# Mutating an antibody Fv against a probable aminotransferase

The target was a probable branched-chain-amino-acid aminotransferase from a Rhodospirillaceae bacterium.

Target sequence: MSTARYSMLSQVDDWSSGAAWVDGKFVPAGLAAVSVFDWGFTRSDVTYDVVHVWRGQFFRLADHISRFRRSVAGLRMELRLSDIELSEILHGCVRRSGLRDAYVAMILTRGEPNPKWPKRLPSAFKGSNKLVC

Starting Fv (heavy chain H:, light chain L:, each numbered sequentially): VH: DVQLQESGPSLVKPSQTLSLTCSVTGDSDSPLLSSWIRKFPGNRLEYMGYVFYDGSTYYNPSLKSRISITRDTSKNQYYLDLNSVTTEDTATYYCANVSFKYWGQGTLVTVSA VL: DIVLTQSPATLSVTPGNSVSLSCRASQSIDFYLHWYQQKSHESPRLLIKYADTLMSGIPSRFRGRGRGTRFRLSINSVETEDFGMYFCQQAESTNLTFGGGTKLEIK

This is the structural model for those sequences.
């Protein structure tokens, strides 16, 4: 029946529509999520850069990473990865997806506030910035 | 877990090419890029370079005219060629992934006539 | 090239005491500094990434701090297994460079 086919499809990881890297882990794109309490969602405190993949190759990846870092610095966030490590993550997303023609986004949000965040400083963020790819 | 292992000759004559292989085995969260590092007598470490996914390379400028790093994705192996060696190239050679979390055991290469 | 100067070259300590190792960069490297331990006949072991992030499996007695040009590695209550060489390494530029090392030895 139709319901049984939905259940079977929902139980199989589907990497074919894309892959993401969230919270230090690769996940199928359909399972990628950020908390609704992330300031990237609640305050639009987020930046990103998108790079084209054509025939399995990134187009101008170094230039896109450089632009992404300038945007991150402009928002006074910290990306605690080297360019090479970031490149490994991006290639990991492409490899797991099996896609040869794609767009891959590098996204950095302010993240969720630390639970011990001082109440009298509501605009001040204390927590870790969150990379989503 | 991921394991890296260097292999190749332990003795090379001056003016020849030093050729080493880094074999990568085990599961990883992402495709590893392996790089080469060497340690000279006297404990000085030198980063040598890597090869990127598209075949492009980064080489330490001090080695640029003599170094070649390549990979075989089907064998999950990385190769170091260092041309025109001298006794000053005597060192322990390591491969490591570019995040430096995983290192090979190292292989001592002596350059001697 | 970004030059990393480690001091002291040798540090003698009695087990149980605490030590601090210095790494100074010739120009700002922000937080892009890593610390390694290397014991005789072993490969380098990554202890700390990005100045202060302790790697999984590394004892909490190791602590890194610093930003810009001055960095320190602290070992609280040194244990006998901690003796060996310690290297800092910058990852701010693609031309990665290492410090000259500090030897931690028993007093």
């Amino acid at each position: 029946m139709s319901t049984a086919r939905y259940s079977m499809l929902s139980q199989v990881d589907d990497w074919s529509s894309g892959a993401a890297w969230v919270d230090g882990k690769f996940v199928p794109a359909g399972l990628a999520a950020v908390s609704v309490f992330d300031w990237g969602f609640t305050r639009s405190d987020v930046t990103y850069d998108v790079v084209h993949v054509w025939r399995g190759q990134f187009f101008r990846l170094a230039d896109h990473i450089s632009r992404f870092r300038r945007s991150v610095a402009g928002l006074r966030m910290e990306l605690r990865l080297s360019d090479i490590e970031l490149s490994e993550i991006l290639h990991g997303c492409v490899r797991r997806s099996g896609l040869r023609d794609a767009y891959v986004a590098m996204i950095l949000t302010r993240g969720e506030p630390n639970p011990k965040w001082p109440k009298r400083l509501p605009s001040a963020f204390k927590g870790s910035n969150k990379l989503v790819c | 877990d991921v394991q890296l292992q260097e292999s190749g000759p332990s003795l090379v004559k001056p003016s020849q090419t030093l050729s080493l292989t880094c074999s990568v085995t085990g599961d990883s969260d992402s495709p590893l890029l392996s790089s080469w590092i060497r340690k000279f007598p006297g404990n000085r470490l030198e980063y040598m370079g890597y090869v990127f996914y598209d075949g492009s390379t980064y080489y330490n400028p001090s080695l640029k005219s003599r170094i070649s790093i390549t990979r075989d994705t089907s064998k999950n192996q990385y190769y170091l060629d260092l041309n025109s060696v001298t006794t000053e190239d005597t060192a322990t050679y390591y491969c490591a992934n570019v995040s430096f979390k995983y290192w090979g055991q190292g292989t001592l290469v002596t350059v001697s006539a | 090239d970004i030059v990393l100067t480690q001091s002291p070259a040798t540090l003698s300590v009695t087990p149980g005491n605490s030590v601090s190792l210095s790494c100074r960069a010739s120009q700002s490297i922000d937080f892009y500094l890593h610390w390694y331990q290397q014991k005789s006949h072993e490969s380098p072991r990554l202890l700390i990434k990005y100045a202060d992030t302790l790697m999984s499996g590394i004892p909490s007695r190791f602590r890194g701090r610093g930003r810009g040009t001055r960095f320190r590695l602290s070992i609280n209550s040194v244990e006998t297994e901690d003796f060996g060489m310690y290297f800092c390494q910058q990852a701010e530029s693609t031309n990665l460079t290492f410090g000259g090392g500090t030897k931690l030895e028993i007093k």

Every structure and binding outcome here was predicted by computation, and none was measured.

## 1. L:A91S

Predicted affinity was essentially unchanged by L:A91S. Neither alanine nor serine at this CDR-L3 position held a lasting contact with the target, so the added hydroxyl found no partner there. The starting design remained the template for further mutation.

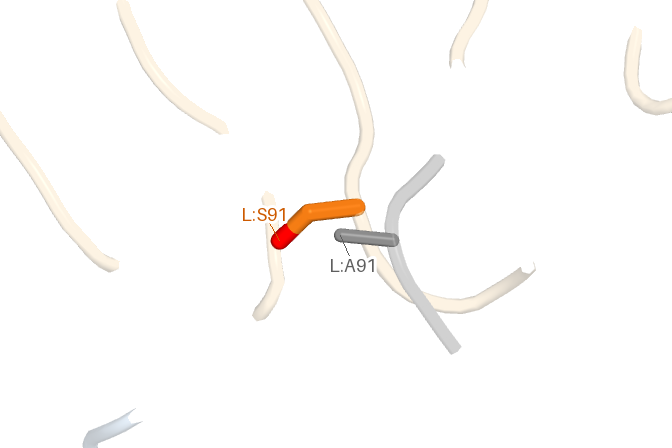
L:A91S, with the old side chain in gray and the new in orange; target residues, otherwise blue, are too distant to appear. These views use one predicted model apiece and draw its polar contacts as dashes; the description keeps to bonds found in a majority of the models.

## 2. H:L32N/L:T94N

H:L32N/L:T94N increased predicted affinity and became the template. In CDR-H1, leucine had only grazed target E88, whereas asparagine hydrogen-bonded to R95 on the same helix. In CDR-L3, the new asparagine brushed target D83 and I84. Nearby, H:Y53 gained packing against target R95, and H:D54 a hydrogen bond to H91. An amide plausibly suited this charged helix better than leucine, but neither mutation was tested alone.

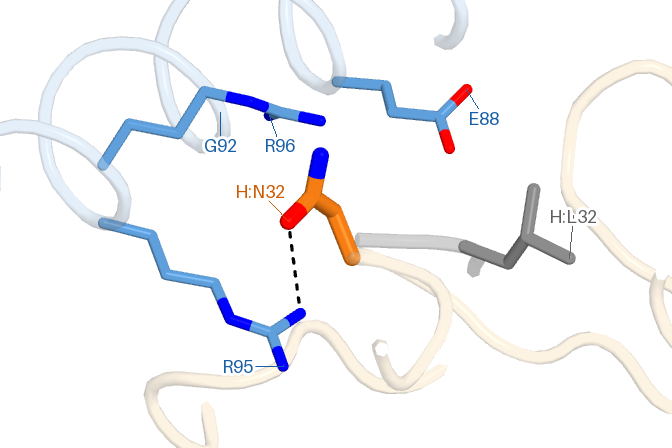
H:L32N beside target E88, G92, R95 and R96.

## 3. H:D29L

H:D29L left predicted affinity about level. The CDR-H1 aspartate had no stable contact in this template, while leucine lay against target R96. That extra packing apparently counted for little, and the variant was set aside.

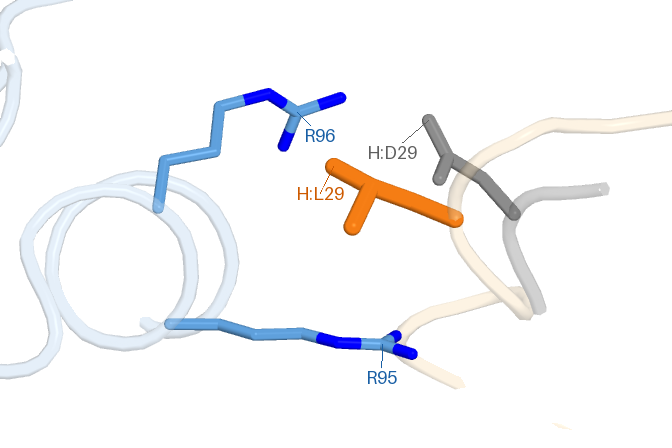
H:D29L with target R95 and R96.

## 4. L:Y50K/L:A91Y

Predicted affinity decreased sharply with L:Y50K/L:A91Y, which was discarded. In the template, L:Y50 of CDR-L2 rested on target R80 and L81 and hydrogen-bonded to R80, E85 and the S82 backbone. L:A91 just reached S82. The variant could not be placed reliably on the target. Losing the aromatic ring, crowding S82 with a bulky residue, or both could have been responsible.

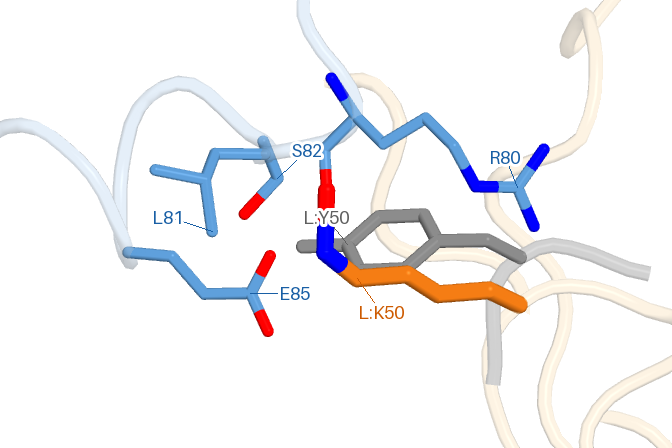
L:Y50K among target R80, L81, S82 and E85.

## 5. L:F31K/L:Y50S

L:F31K/L:Y50S caused a large decrease in predicted affinity and was dropped. The variant, which had no dependable binding pose, lacked both the L:Y50 ring and the CDR-L1 phenylalanine that had covered target E78, L79 and R80. This suggested that the target loop favored broad aromatic surfaces, although each mutation's share was unresolved.

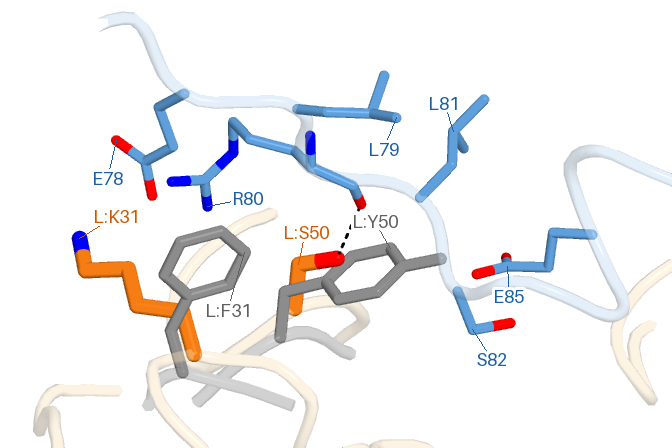
L:F31K and L:Y50S along target E78 to S82 and E85.

## 6. H:P31I

With H:P31I, predicted affinity held steady. Proline and isoleucine both hydrogen-bonded to target R95 through the CDR-H1 backbone, a contact requiring no particular side chain. H:D29 gained a salt bridge to R95 without evident benefit, and the template kept its proline.

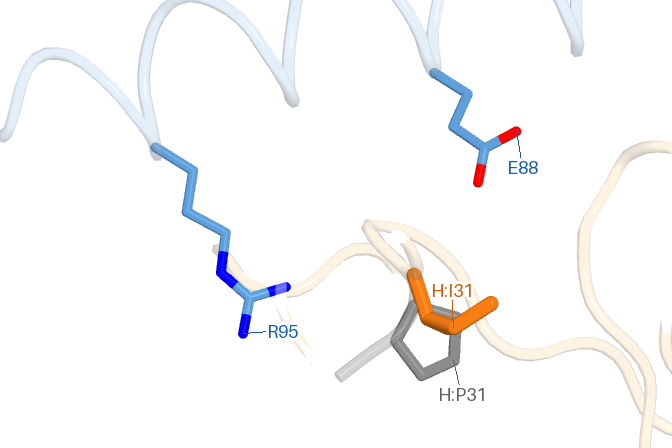
H:P31I near target E88 and R95.

## 7. H:D29L/H:F52A

H:D29L/H:F52A increased predicted affinity, and both mutations were kept. The CDR-H2 phenylalanine had leaned on target S87, E88 and H91; alanine reached only H91, while H:L29 skimmed R96. H:D54 lost its hydrogen bond to H91, but H:N32 gained a backbone hydrogen bond to E88 and packing on G92, and H:L33 met S87.

Since H:D29L alone had been neutral, the gain appeared to require H:F52A, by itself or with the leucine. Removing the ring may have let CDR-H1 settle against the helix.

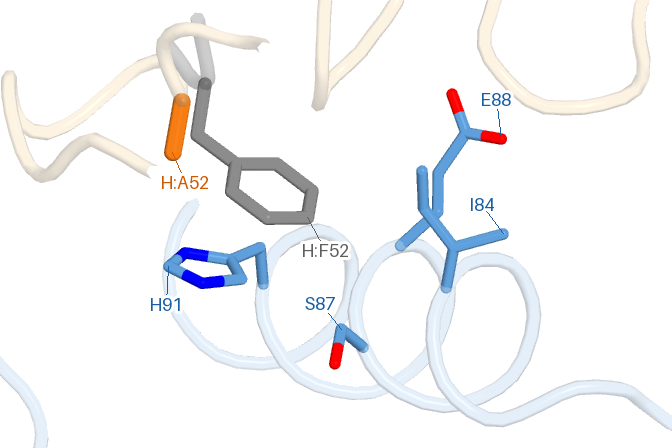
H:F52A facing target I84, S87, E88 and H91.

## 8. H:V98G

An increase in predicted affinity followed H:V98G, making it the new template. Valine in CDR-H3 had packed against target I84 and E88, and glycine traded that for a backbone hydrogen bond to E88. Removing the side chain probably gave the carboxylate access to the main chain. CDR-H1 contacts shifted too: H:S28 and H:P31 replaced H:S30 as backbone partners of target R95, and H:N32 lost its hydrogen bonding to E88.

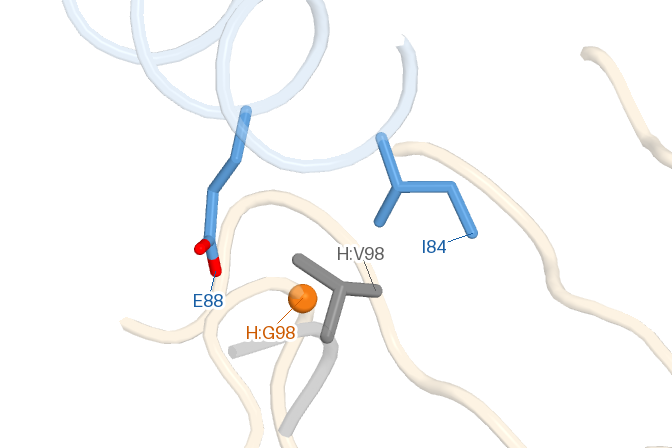
H:V98G next to target I84 and E88.

## 9. H:P31Y/L:K49A

H:P31Y/L:K49A decreased predicted affinity steeply and was not kept. No trustworthy pose emerged. Alanine removed the framework lysine that had formed a salt bridge with target E85, while tyrosine added bulk where the CDR-H1 backbone met R95. Either the lost charge pair or a clash could explain the result.

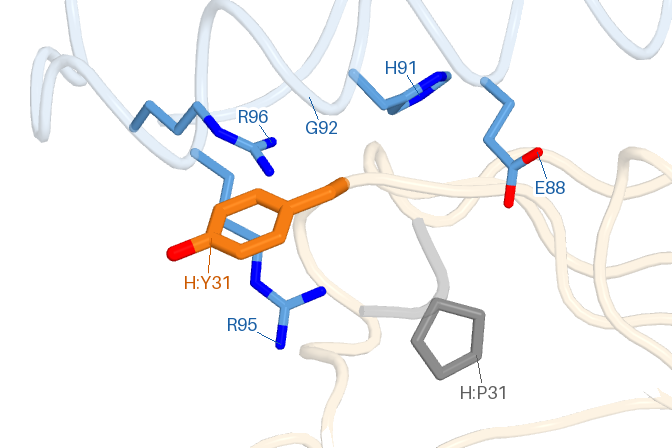
H:P31Y laid onto the earlier template's pose, with target E88, H91, G92, R95 and R96.

## 10. L:T53E

L:T53E made no clear difference to predicted affinity, so threonine stayed. Its hydrogen bond from CDR-L2 to target R80 gave way to a salt bridge and packing from glutamate. Because L:D52 already paired with that arginine, another acid may have had little to add.

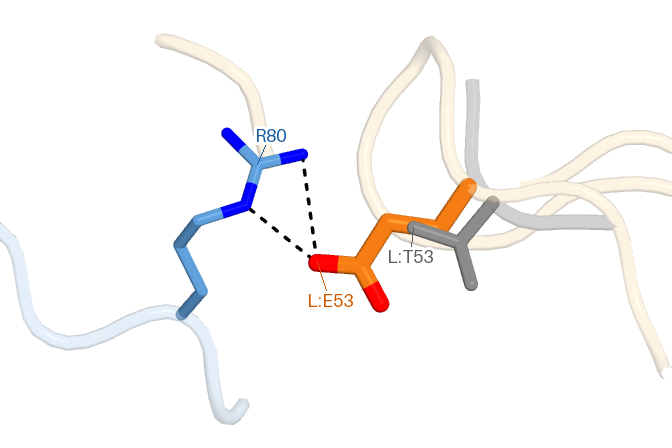
L:T53E alongside target R80.

## 11. L:Y32L

Predicted affinity decreased greatly with L:Y32L, and the template was retained. The CDR-L1 tyrosine had hydrogen-bonded to target R69 and the L79 backbone while resting on L81 and S82. Leucine, shorter and without a hydroxyl, managed only a glancing contact with L81. L:Y50 also lost its bond to the S82 backbone, though it gained one to that of R80, and H:S99 stopped packing against E85.

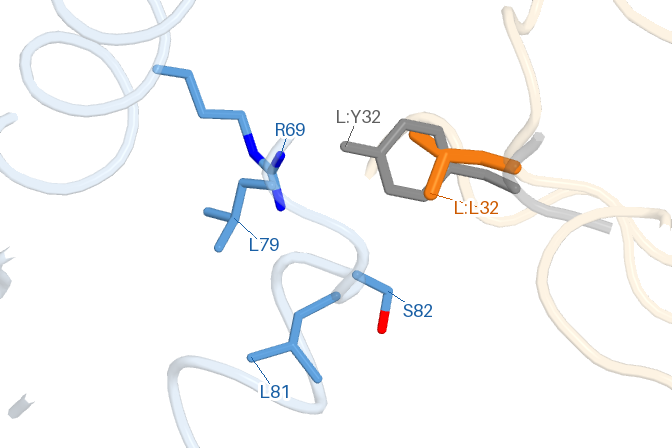
L:Y32L with target R69, L79, L81 and S82.

## 12. L:A91S

On the updated template, L:A91S again left predicted affinity about where it was and was not adopted. Both side chains only brushed target S82. Hydrogen bonds gained by the heavy chain may have offset packing lost by L:Y32 and L:Y50.

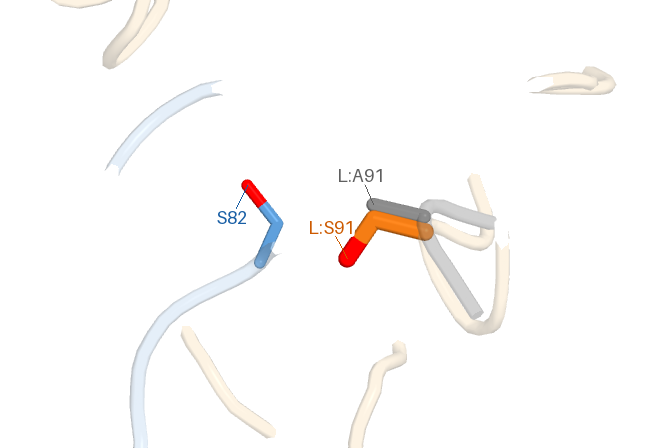
L:A91S beside target S82.

## 13. H:P31I

H:P31I increased predicted affinity this time and joined the template. Its own contact was still a backbone hydrogen bond to target R95. Around it, however, the H:S28 side chain gained a hydrogen bond to R95, and the H:N32 and H:L33 backbones bonded to E88, although H:L33 let go of S87.

Replacing a rigid proline may have allowed the loop to adjust. As the same mutation was neutral in variant 6, the benefit seemed to depend on the heavy-chain mutations adopted since.

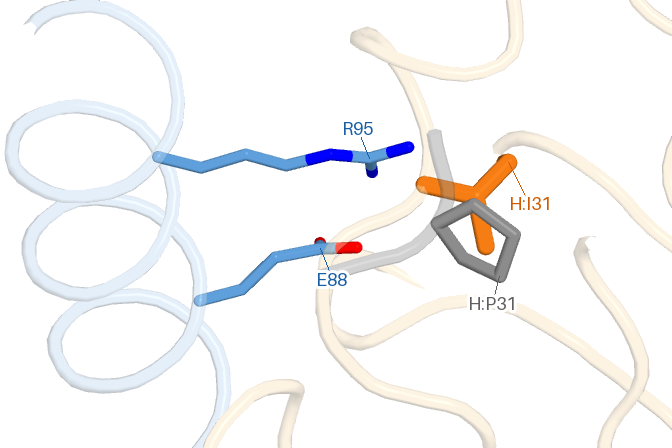
H:P31I with target E88 and R95.

## 14. L:Y32S

L:Y32S decreased predicted affinity and was rejected. Serine kept none of the tyrosine's contacts with target R69, L79, L81 and S82, and neighboring L:F31 lost its packing on L79. Taken with the leucine variant, this suggested that the position needed tyrosine's reach, which neither a short hydroxyl nor an aliphatic side chain supplied.

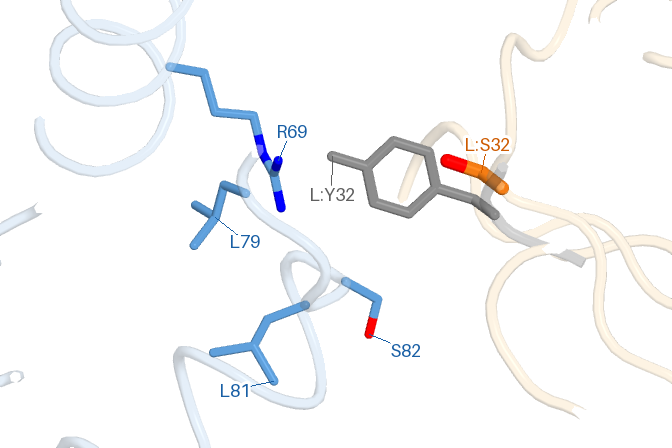
L:Y32S opposite target R69, L79, L81 and S82.

## 15. H:S28Y

Predicted affinity hardly moved with H:S28Y, and serine was retained. Tyrosine preserved the CDR-H1 backbone hydrogen bond to target R95 but gave up the side-chain one, implying that the latter was dispensable.

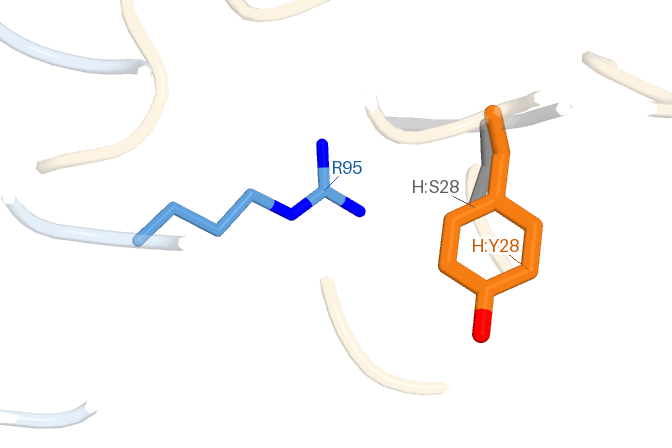
H:S28Y near target R95.

## 16. L:F31Y

L:F31Y roughly matched the template in predicted affinity and did not replace it. Tyrosine covered target E78, L79 and R80 as phenylalanine had. It added a hydrogen bond to the L79 backbone, while L:T53 lost its own to R80, perhaps an even exchange.

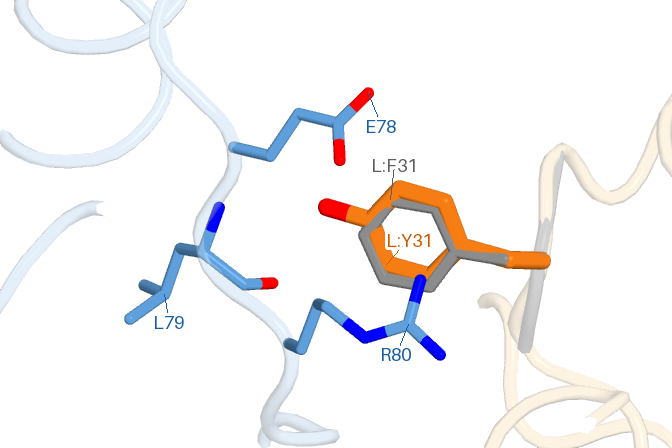
L:F31Y against target E78, L79 and R80.

## What the predictions favored

The best design was variant 13, carrying H:D29L/H:P31I/H:L32N/H:F52A/H:V98G/L:T94N. Its predicted affinity was far above that of the starting Fv, and its interface was modelled with confidence.

Final Fv: VH: DVQLQESGPSLVKPSQTLSLTCSVTGDSLSINLSSWIRKFPGNRLEYMGYVAYDGSTYYNPSLKSRISITRDTSKNQYYLDLNSVTTEDTATYYCANGSFKYWGQGTLVTVSA VL: DIVLTQSPATLSVTPGNSVSLSCRASQSIDFYLHWYQQKSHESPRLLIKYADTLMSGIPSRFRGRGRGTRFRLSINSVETEDFGMYFCQQAESNNLTFGGGTKLEIK

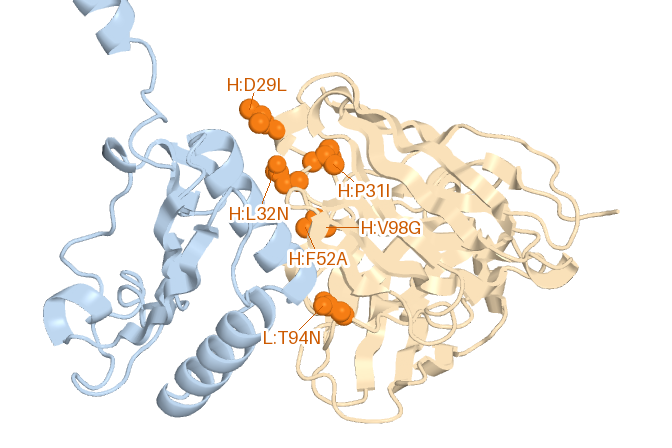
The final complex, with the target in pale blue, the binder in pale orange and the mutated side chains as orange spheres.

Along the target helix bearing E88, H91 and R95, the predictions favored hydrogen bonding, much of it from the heavy-chain backbone. That meant glycine at H:98, a small residue at H:52 and, in that setting, isoleucine over proline at H:31. A polar asparagine at H:32 also fitted, though it was only tested together with L:T94N.

Against target E78 to E85, they favored light-chain aromatics: tyrosine at L:32 and L:50, and phenylalanine or tyrosine at L:31. Complementary charges surrounded these rings, with L:K49, L:D52 and L:R67 pairing with target E85, R80 and E78, respectively. Extra polarity at L:53 or L:91 brought no predicted gain.

The clearest thing to avoid was shortening L:Y32. Removing the rings at L:31 or L:50, neutralizing L:K49, or placing tyrosine at H:31 or L:91 also looked risky, though each appeared only in a double mutant.